# Antibody contacts on a helix and strand surface of a bacterial stress responsive protein

A glutamate on one helix of the target, a bacterial stress responsive protein, meets both the heavy chain (HC) and light chain (LC) of the starting antibody Fv. All structures and changes in binding described here are computed, not measured.

Target sequence: MLKHIVLWKIKNEFQGVPKYQLIQEFKEKLERLPELISDIIHLQVFVNFEGEGEQFCDICLFSIHADRDSLKRYDAHPEHQKVLSFAKNIVTERRVVDALS

Starting design: VH: QVQLVQSGAEVVKPGASVKVSCKASGYDFTWYLMHWVRQAPGQGLEWIGSINAGDGKTNYAQKFQGRATLTVDTSISTAYMELSRLRSDDTAVYYCTRLDTLSGSSTLVWGKGTTVTVSS VL: DIVMTQTPLSLSVTPGQPASISCKSSQSLNEYSREYRLSWYLQKPGQSPQSLIYKLSNRVSGVPDRFSGSGSGTDFTLKISRVEAEDVGVYYCGQRVNKRITFGSGTKVEIK

Predicted starting complex, target first:
């Protein structure tokens, strides 16, 4: 199985919407994906609890896919692309780990 | 706050069709599936189908394939369920329901239901 | 399609006593199905169904800790450690797979 881990930093504000609300909206949009995309075996979203400073990210996605081809179908899926379009407006940093195990 | 407001009770004759509406508010309507579930008097919950409010794609339970039609009107954030060729055993409360986003859960937010009575 | 078989169909419980409801799926679920797929609902008399448990064992906010969900493979259980008058209603298990939902037949819980 392929494990997909993504960490993001989020803007402090976008079009009058404060950071905490941007994070909540992003979390909700990510959490709907398992209902829509069959290539997701597992999906979980974590939000930064209390960490402050440059070493901390704001939100994390952990997902599990069957293999590399399944992850590619997930990446290209229209519902995932919809989330990417939303994320482009609010993300300032993105880091990824893909692991086989 | 997510709200699902359903249309009022219907009394229809056998062989006719019925169309139930579900007006959604408090969330991004085109981002979610809308599910339809019915419950005949004294019976359990029965899934009818789902529609993706963003692209209109549908999935139906085999029992309802060919009789149920799910649609959306995104300009008014409303989902519709139409059931044709009604029989007396289609008498039920019809619910719309939507995925709750708690931790990627399969929990649901439910409308209050629309009673459809098929009477000769 | 997956079939969810629920037993018993009804329970009469003395207040304060435990209750246990079984739900069995027609197909084995993999180890990750509990993260997406199995929920428990309560329908109180005259009301719409409401969610109790999601992802096998997670209580919805506000649900008392006397409710617990468990299981694996094809066998799932909802337990109520001490049944109270407010717990009366019909309990359903439900599974969501690939844009579809399958419900169990329901278990009516009454106070005797």
């Amino acid at each position: 199985m392929l494990k997909h881990i993504v960490l993001w930093k989020i803007k402090n504000e976008f079009q009058g919407v404060p950071k905490y609300q941007l994070i909540q909206e992003f979390k909700e949009k990510l959490e709907r994906l398992p209902e829509l995309i069959s290539d997701i075996i597992h999906l979980q979203v974590f939000v930064n609890f209390e960490g402050e400073g440059e070493q901390f990210c704001d939100i994390c996605l952990f997902s599990i896919h069957a293999d590399r081809d399944s992850l590619k179908r997930y990446d290209a899926h229209p519902e995932h692309q919809k989330v990417l379009s939303f994320a482009k407006n609010i993300v300032t940093e993105r880091r990824v780990v893909d692991a086989l195990s | 706050q997510v709200q699902l407001v359903q249309s009022g009770a219907e009394v229809v004759k056998p062989g006719a069709s019925v169309k139930v509406s579900c007006k959604a508010s408090g969330y991004d309507f085109t981002w979610y599936l809308m599910h339809w579930v019915r419950q005949a008097p004294g019976q359990g919950l029965e899934w009818i189908g789902s529609i993706n409010a963003g692209d209109g794609k549908t999935n139906y339970a085999q029992k309802f394939q060919g009789r149920a039609t799910l649609t959306v009107d995104t300009s008014i954030s409303t989902a519709y369920m139409e059931l044709s060729r009604l029989r007396s055993d289609d008498t039920a409360v019809y619910y719309c329901t939507r995925l709750d986003t708690l931790s990627g859960s399969s929990t649901l937010v439910w409308g209050k239901g629309t009673t459809v009575t098929v009477s000769s | 399609d997956i079939v969810m078989t629920q037993t018993p169909l009804s329970l009469s419980v003395t207040p304060g006593q435990p209750a246990s409801i079984s739900c069995k799926s027609s197909q084995s679920l993999n180890e990750y199905s509990r993260e997406y797929r199995l929920s428990w609902y309560l329908q109180k008399p005259g009301q719409s169904p409401q969610s109790l448990i999601y992802k096998l064992s997670n209580r919805v906010s506000g649900v008392p800790d006397r409710f617990s969900g468990s299981g694996s493979g094809t066998d799932f259980t909802l337990k109520i450690s001490r049944v109270e008058a407010e717990d009366v209603g019909v309990y359903y298990c439900g599974q969501r797979v690939n844009k579809r939902i399958t419900f169990g037949s329901g278990t009516k819980v009454e106070i005797k």

Numbering is sequential along each chain, and residues without an HC or LC label belong to the target. The glutamate is E35. Each mutant is compared with the working design, the best so far.

## The heavy-chain loops and the helices

The first mutant changes HC L to D at position 102, which has no steady contact, and HC G to Y at position 104, which grazes E31. It ranks far lower and has no reliable pose. An acid near E28 and E31 may be repelled, or the tyrosine may not fit.

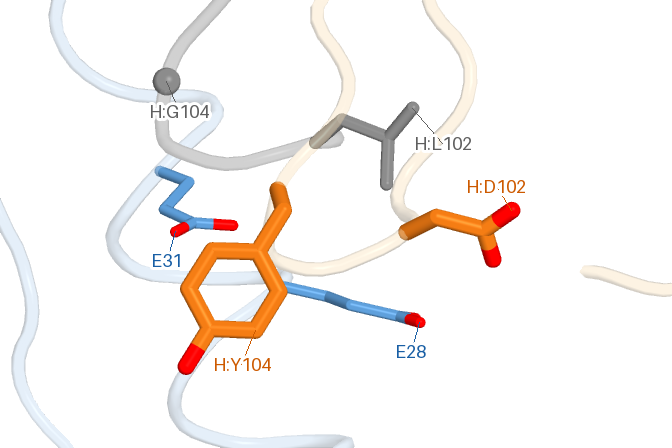
HC D102 and Y104 overlaid on the earlier pose near E28 and E31, with old side chains gray, new ones orange and target residues blue. Dashes in these pictures mark polar contacts in a single prediction; the text counts only contacts that most of the models share.

Three HC edits follow: D to E at position 28, W to E at position 31 and L to K at position 33. HC D28 forms a salt bridge with K29, and HC L33 packs against E35 and L36. HC W31 lies against K29, R32, K82, V83 and F86, with a backbone hydrogen bond to R32. The mutant underperforms badly in silico. Its placement is uncertain, plausibly because charges replace nonpolar packing.

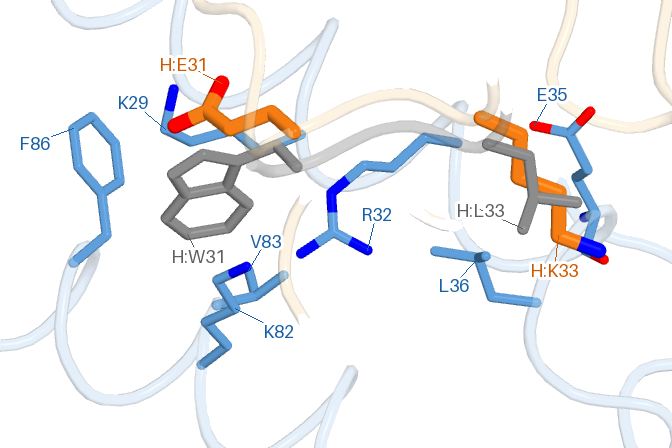
HC E31 and K33 overlaid on the earlier pose near R32, E35, L36 and V83.

## The interface rim and its neighbors

The next edits are LC Y to L at position 36 (no stable contact), N to W at position 98 (brushing S38) and K to E at position 99 (against L36). The set is predicted to be tolerated, without gain, and is not kept. LC W98 packs on S38 and LC R34 on I41, but LC E99 only skims E35 and L36. HC H35 loses its hydrogen bond to E35, and LC Y32 leaves M1. Gains and losses may cancel.

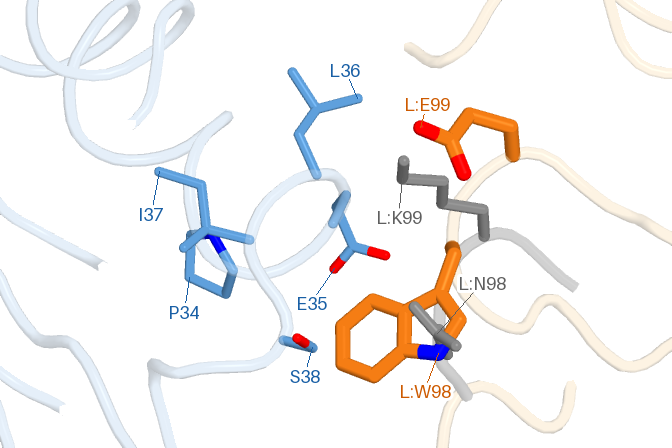
LC W98 and E99 beside E35, L36 and S38.

HC D to G at position 28 removes the K29 partner, HC N to D at position 52 alters a hydrogen bond partner of E79, and LC Y to F at position 36 changes a noncontacting residue. Together they are predicted to be severely damaging, leaving no dependable pose. The lost salt bridge and an acid facing E79 are both plausible causes.

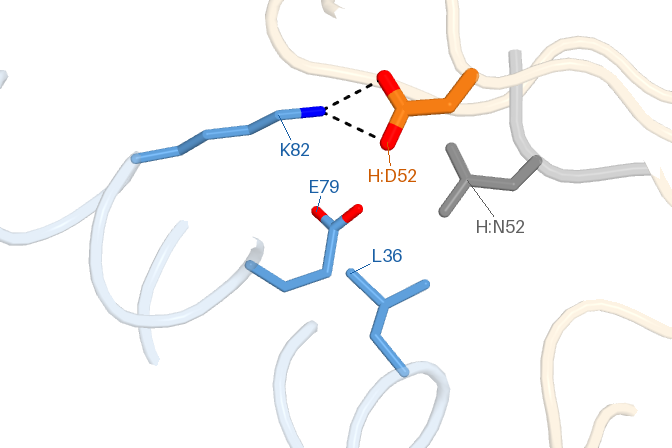
HC D52 near E79 and K82.

HC W to H at position 31 shrinks the ring on the helices. It comes with HC S to T at position 103 and LC N to R at position 98, where the old residues graze K27 and S38, respectively. This mutant is expected to be a much weaker binder and cannot be placed confidently. Histidine probably covers too little nonpolar surface.

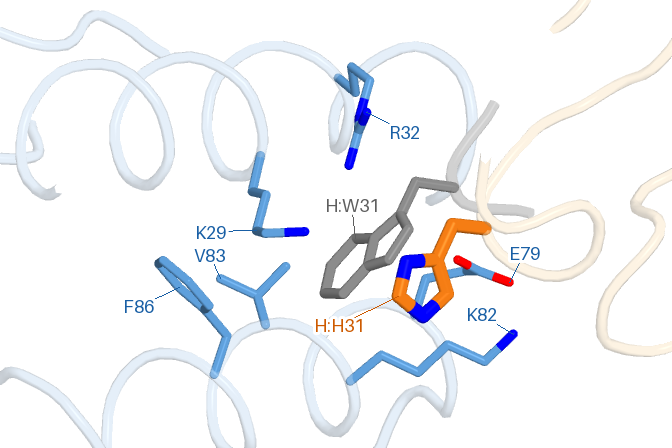
HC H31 with K29, R32, K82 and V83.

HC K to D at position 57 and LC L to F at position 38 replace residues with no steady target contact. The mutant ranks far higher and becomes the working design. Neither new residue engages the target, so contacts do not explain the gain; altered charge or loop support might.

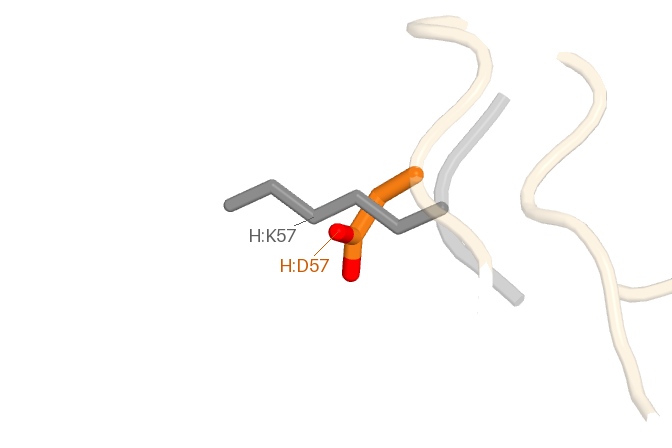
HC D57, with no target residue close enough to draw.

## CDR-H1 and CDR-L1

HC D to E at position 28 lengthens the K29 partner, and HC W to D at position 31 removes the ring from K29, R32, K82 and V83. LC N to F at position 30 changes a noncontacting residue. The edits are predicted to destabilize the complex greatly, and no clear pose emerges. Even among basic neighbors, an acid seems a poor substitute for the ring.

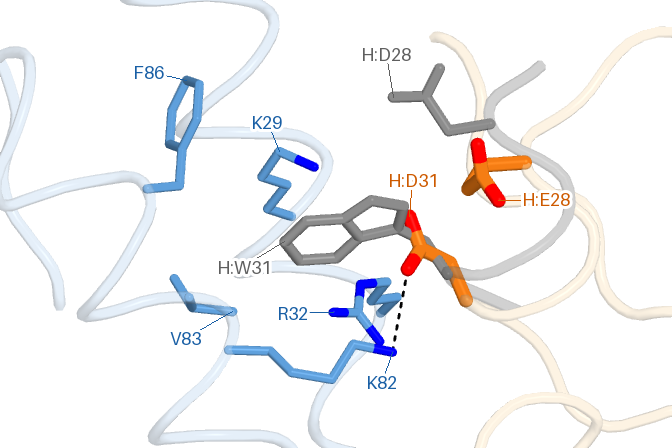
HC E28 and D31 near K29, R32 and K82.

HC N to S at position 52 and LC E to G at position 35 replace residues hydrogen bonded to E79 and H42, respectively, alongside LC N to D at noncontacting position 30. The result ranks far lower, with an unresolved pose. The shorter side chains may miss both bonds.

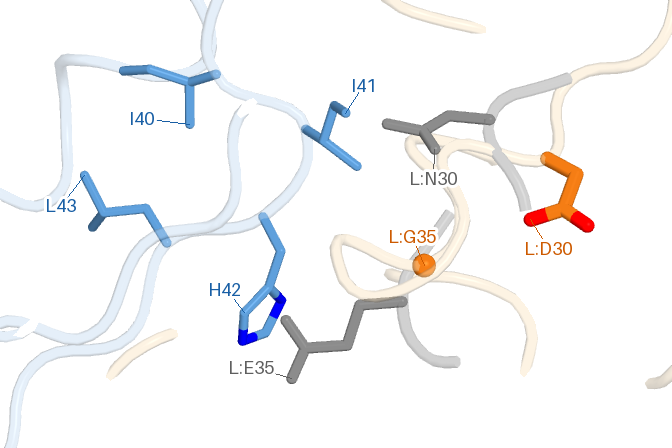
LC G35 and D30 overlaid on the earlier pose near I41 and H42.

Another mutant pairs HC Y to E at position 32, which rests on R32, with LC S to N at position 33, which brushes I41. It is predicted to be highly damaging and yields no trustworthy pose. The arginine may favor an aromatic face here over an opposite charge.

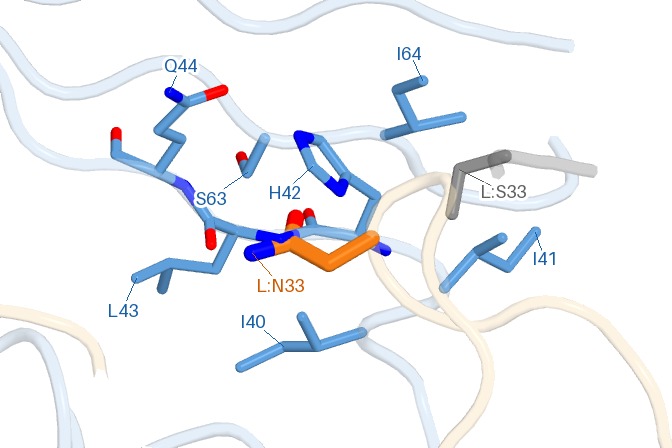
LC N33 overlaid on the earlier pose near I40, I41 and H42.

HC T to W at position 30, whose backbone bonds to K82, accompanies HC W to E at position 31, the ring on the helices. LC R to M at position 37 replaces a residue that packs on P34 and bonds to the I40 backbone. The mutant underperforms greatly in silico, with no settled pose. A neighboring tryptophan apparently cannot compensate, and methionine lacks arginine's hydrogen bond donors.

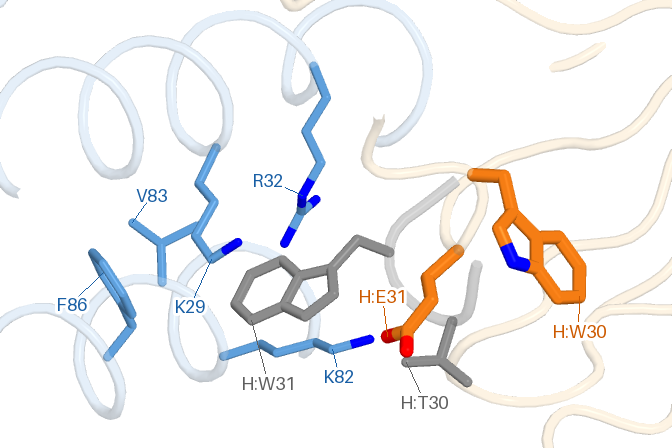
HC W30 and E31 overlaid on the earlier pose near R32, K82 and V83.

## Packing across helices and strands

The edits here are HC G to S at position 54 (grazing K82), HC L to N at position 99 (against E35) and LC Y to P at position 32 (against M1 and I41). A far weaker binder is expected, and its pose is doubtful. Proline may both forfeit strand packing and distort the loop.

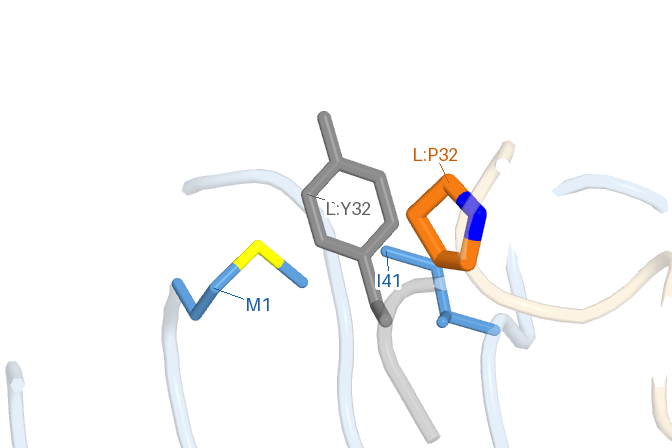
LC P32 overlaid on the earlier pose near M1 and I41.

HC L to A at position 33 trims a side chain lying on E35 and L36, while HC L to F at position 102 enlarges one just reaching E28. The pair ranks much lower and has no convincing placement. Alanine may leave a gap, or phenylalanine may crowd the helix.

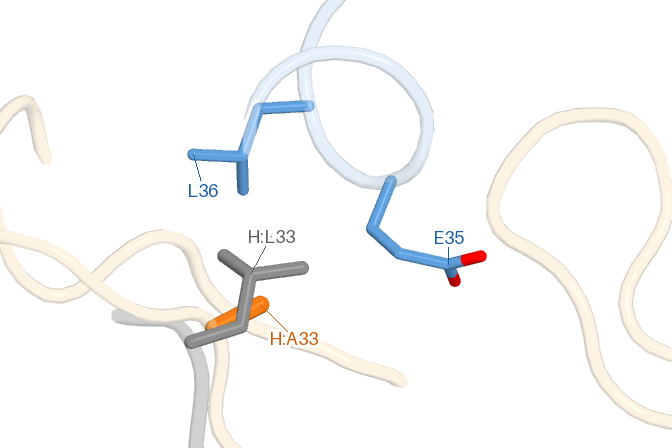
HC A33 beside E35 and L36.

HC W to F at position 31 and Y to F at position 32 change the rings on R32, and HC G to R at position 54 alters a residue skimming K82. The combination is predicted to be strongly destabilizing, with no firm pose. Aromatic character alone may be insufficient, though arginine near K82 could also be responsible.

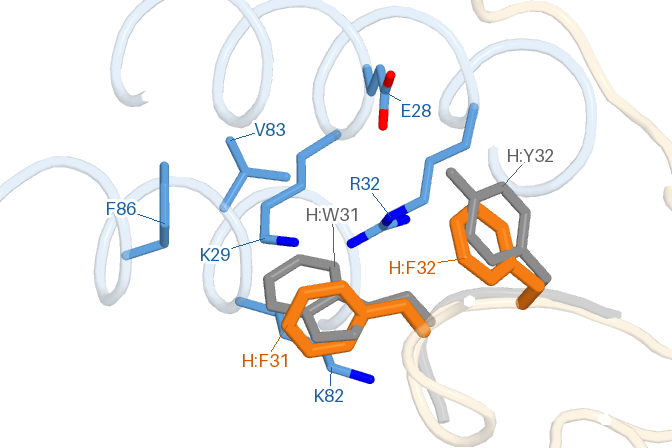
HC F31 and F32 overlaid on the earlier pose near K29, R32 and V83.

HC L to E at position 102, which grazes E28, joins LC Y to W at position 32, on M1 and I41, and LC S to F at position 33, brushing I41. The mutant falls far below the working design in rank, and its docking is uncertain. Repulsion from E28 or crowding at the strands could explain this.

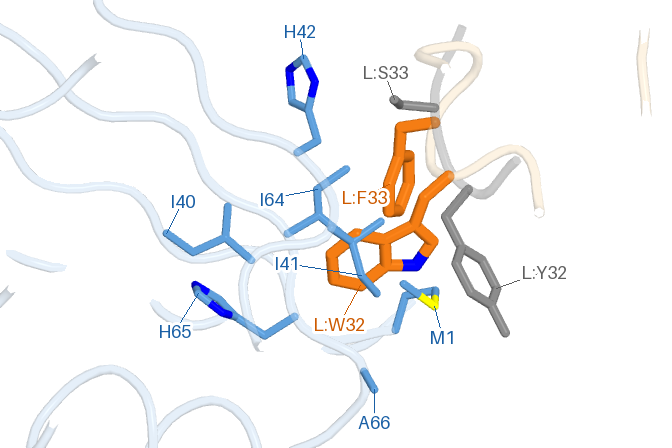
LC W32 and F33 overlaid on the earlier pose near M1, I41 and H42.

HC Y to H at position 32 shrinks the ring on R32, and HC G to V at position 54 adds bulk where K82 is lightly touched. These edits are predicted to be very damaging, again without a reliable pose. Reduced packing or a loop that needs glycine may be the cause.

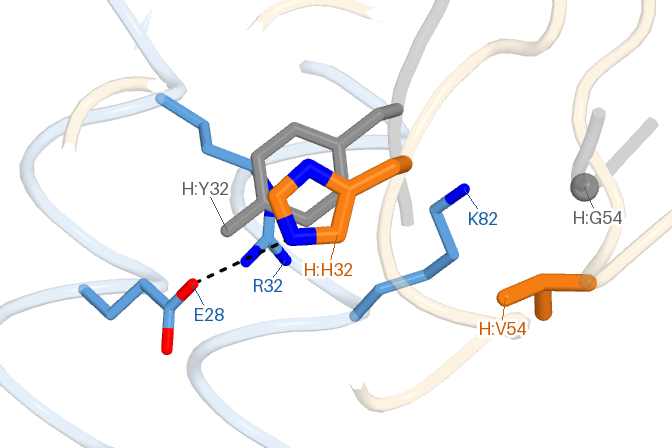
HC H32 and V54 with R32 and K82.

## CDR-H3 and the light-chain loops

HC L to N at position 99 and T to N at position 101 replace residues packed against E35 and E31, respectively. The mutant underperforms in silico. HC N101 keeps its packing and bonds to the E31 backbone, but HC N99 hardly reaches E35. The new bond apparently does not repay the lost packing.

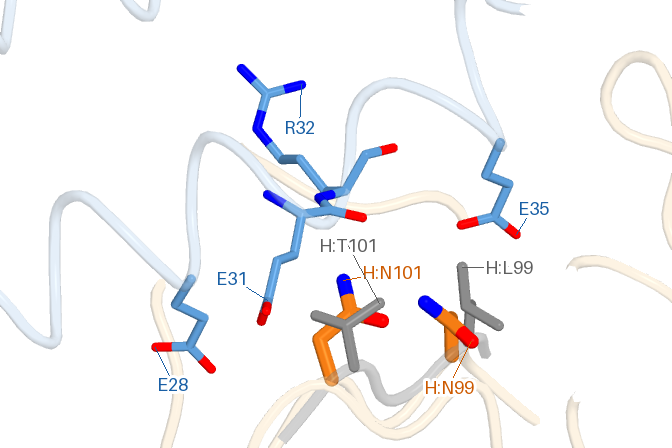
HC N99 and N101 beside E31 and E35.

LC S to K at position 33, which brushes I41, is combined with LC Y to D at position 36 and V to L at position 97, both lacking steady contacts. The set is predicted to be advantageous and is carried forward. LC K33 packs on I41, LC D36 packs against and hydrogen bonds to H42, and LC Y32 gains H42 and I64. LC L97 makes no stable contact. Fuller coverage of the strands probably helps.

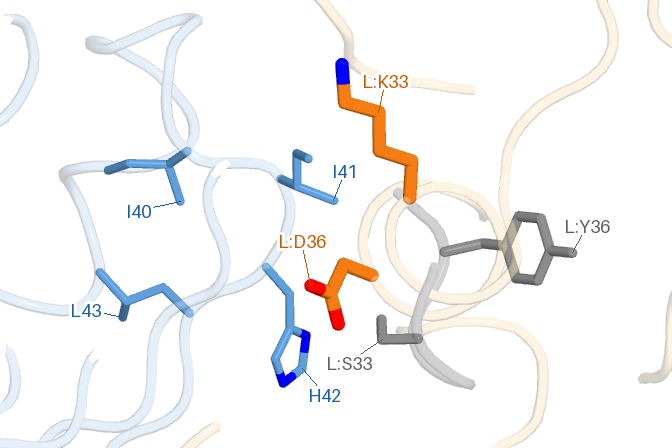
LC K33 and D36 near I41 and H42, with the old binder overlaid on the new pose.

HC S to G at position 103, which grazes K27, accompanies LC R to Y at position 34 and R to Q at position 96, neither now in steady contact. This mutant outperforms the working design in silico and replaces it. LC Q96 packs on E35, HC G103 skims K27 and E31, and HC G104 gains a backbone hydrogen bond to E31. LC Y34 has no lasting contact. Glycine may let the loop settle closer, though no edit is isolated.

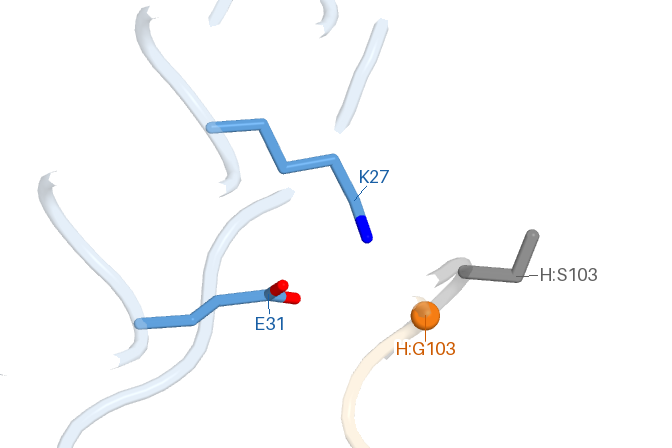
HC G103 beside K27 and E31.

## The whole interface

That mutant is the best overall, ranking far above the start with a confidently predicted interface. It carries HC D57 and G103, and LC K33, Y34, D36, F38, Q96 and L97.

Final design: VH: QVQLVQSGAEVVKPGASVKVSCKASGYDFTWYLMHWVRQAPGQGLEWIGSINAGDGDTNYAQKFQGRATLTVDTSISTAYMELSRLRSDDTAVYYCTRLDTLGGSSTLVWGKGTTVTVSS VL: DIVMTQTPLSLSVTPGQPASISCKSSQSLNEYKYEDRFSWYLQKPGQSPQSLIYKLSNRVSGVPDRFSGSGSGTDFTLKISRVEAEDVGVYYCGQQLNKRITFGSGTKVEIK

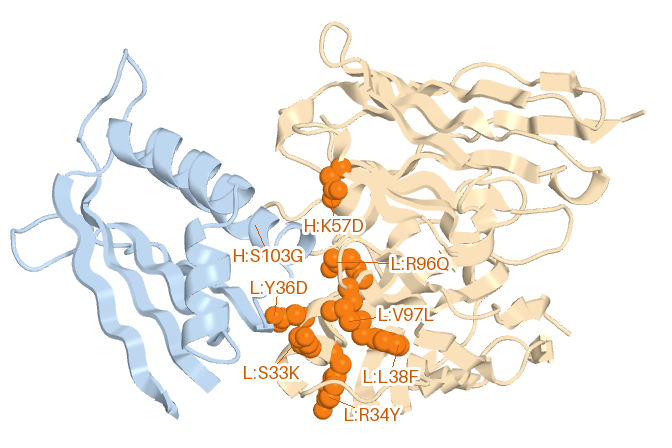
The final complex, with the target pale blue, the binder pale orange and side chains that differ from the start as orange spheres.

On the helices, the predictions favor tryptophan at HC 31 across K29, R32, K82 and V83, tyrosine at HC 32 on R32, and leucines at HC 33 and 99 against E35. Polar support comes from an acid at HC 28 for K29, histidine at HC 35 for E35 and asparagine at HC 52 for E79. Glycines at HC 103 and 104 appear to suit the approach to E31.

On the strands, they favor tyrosine at LC 32, a long side chain at LC 33 over I41, aspartate at LC 36 for H42, and arginine at LC 37 for the I40 and I41 backbone.

They disfavor replacing the HC rings, shortening those leucines, enlarging HC G54 and adding acids near E28, E31 or E79. Because every mutant combines edits, these preferences for individual positions remain inferences.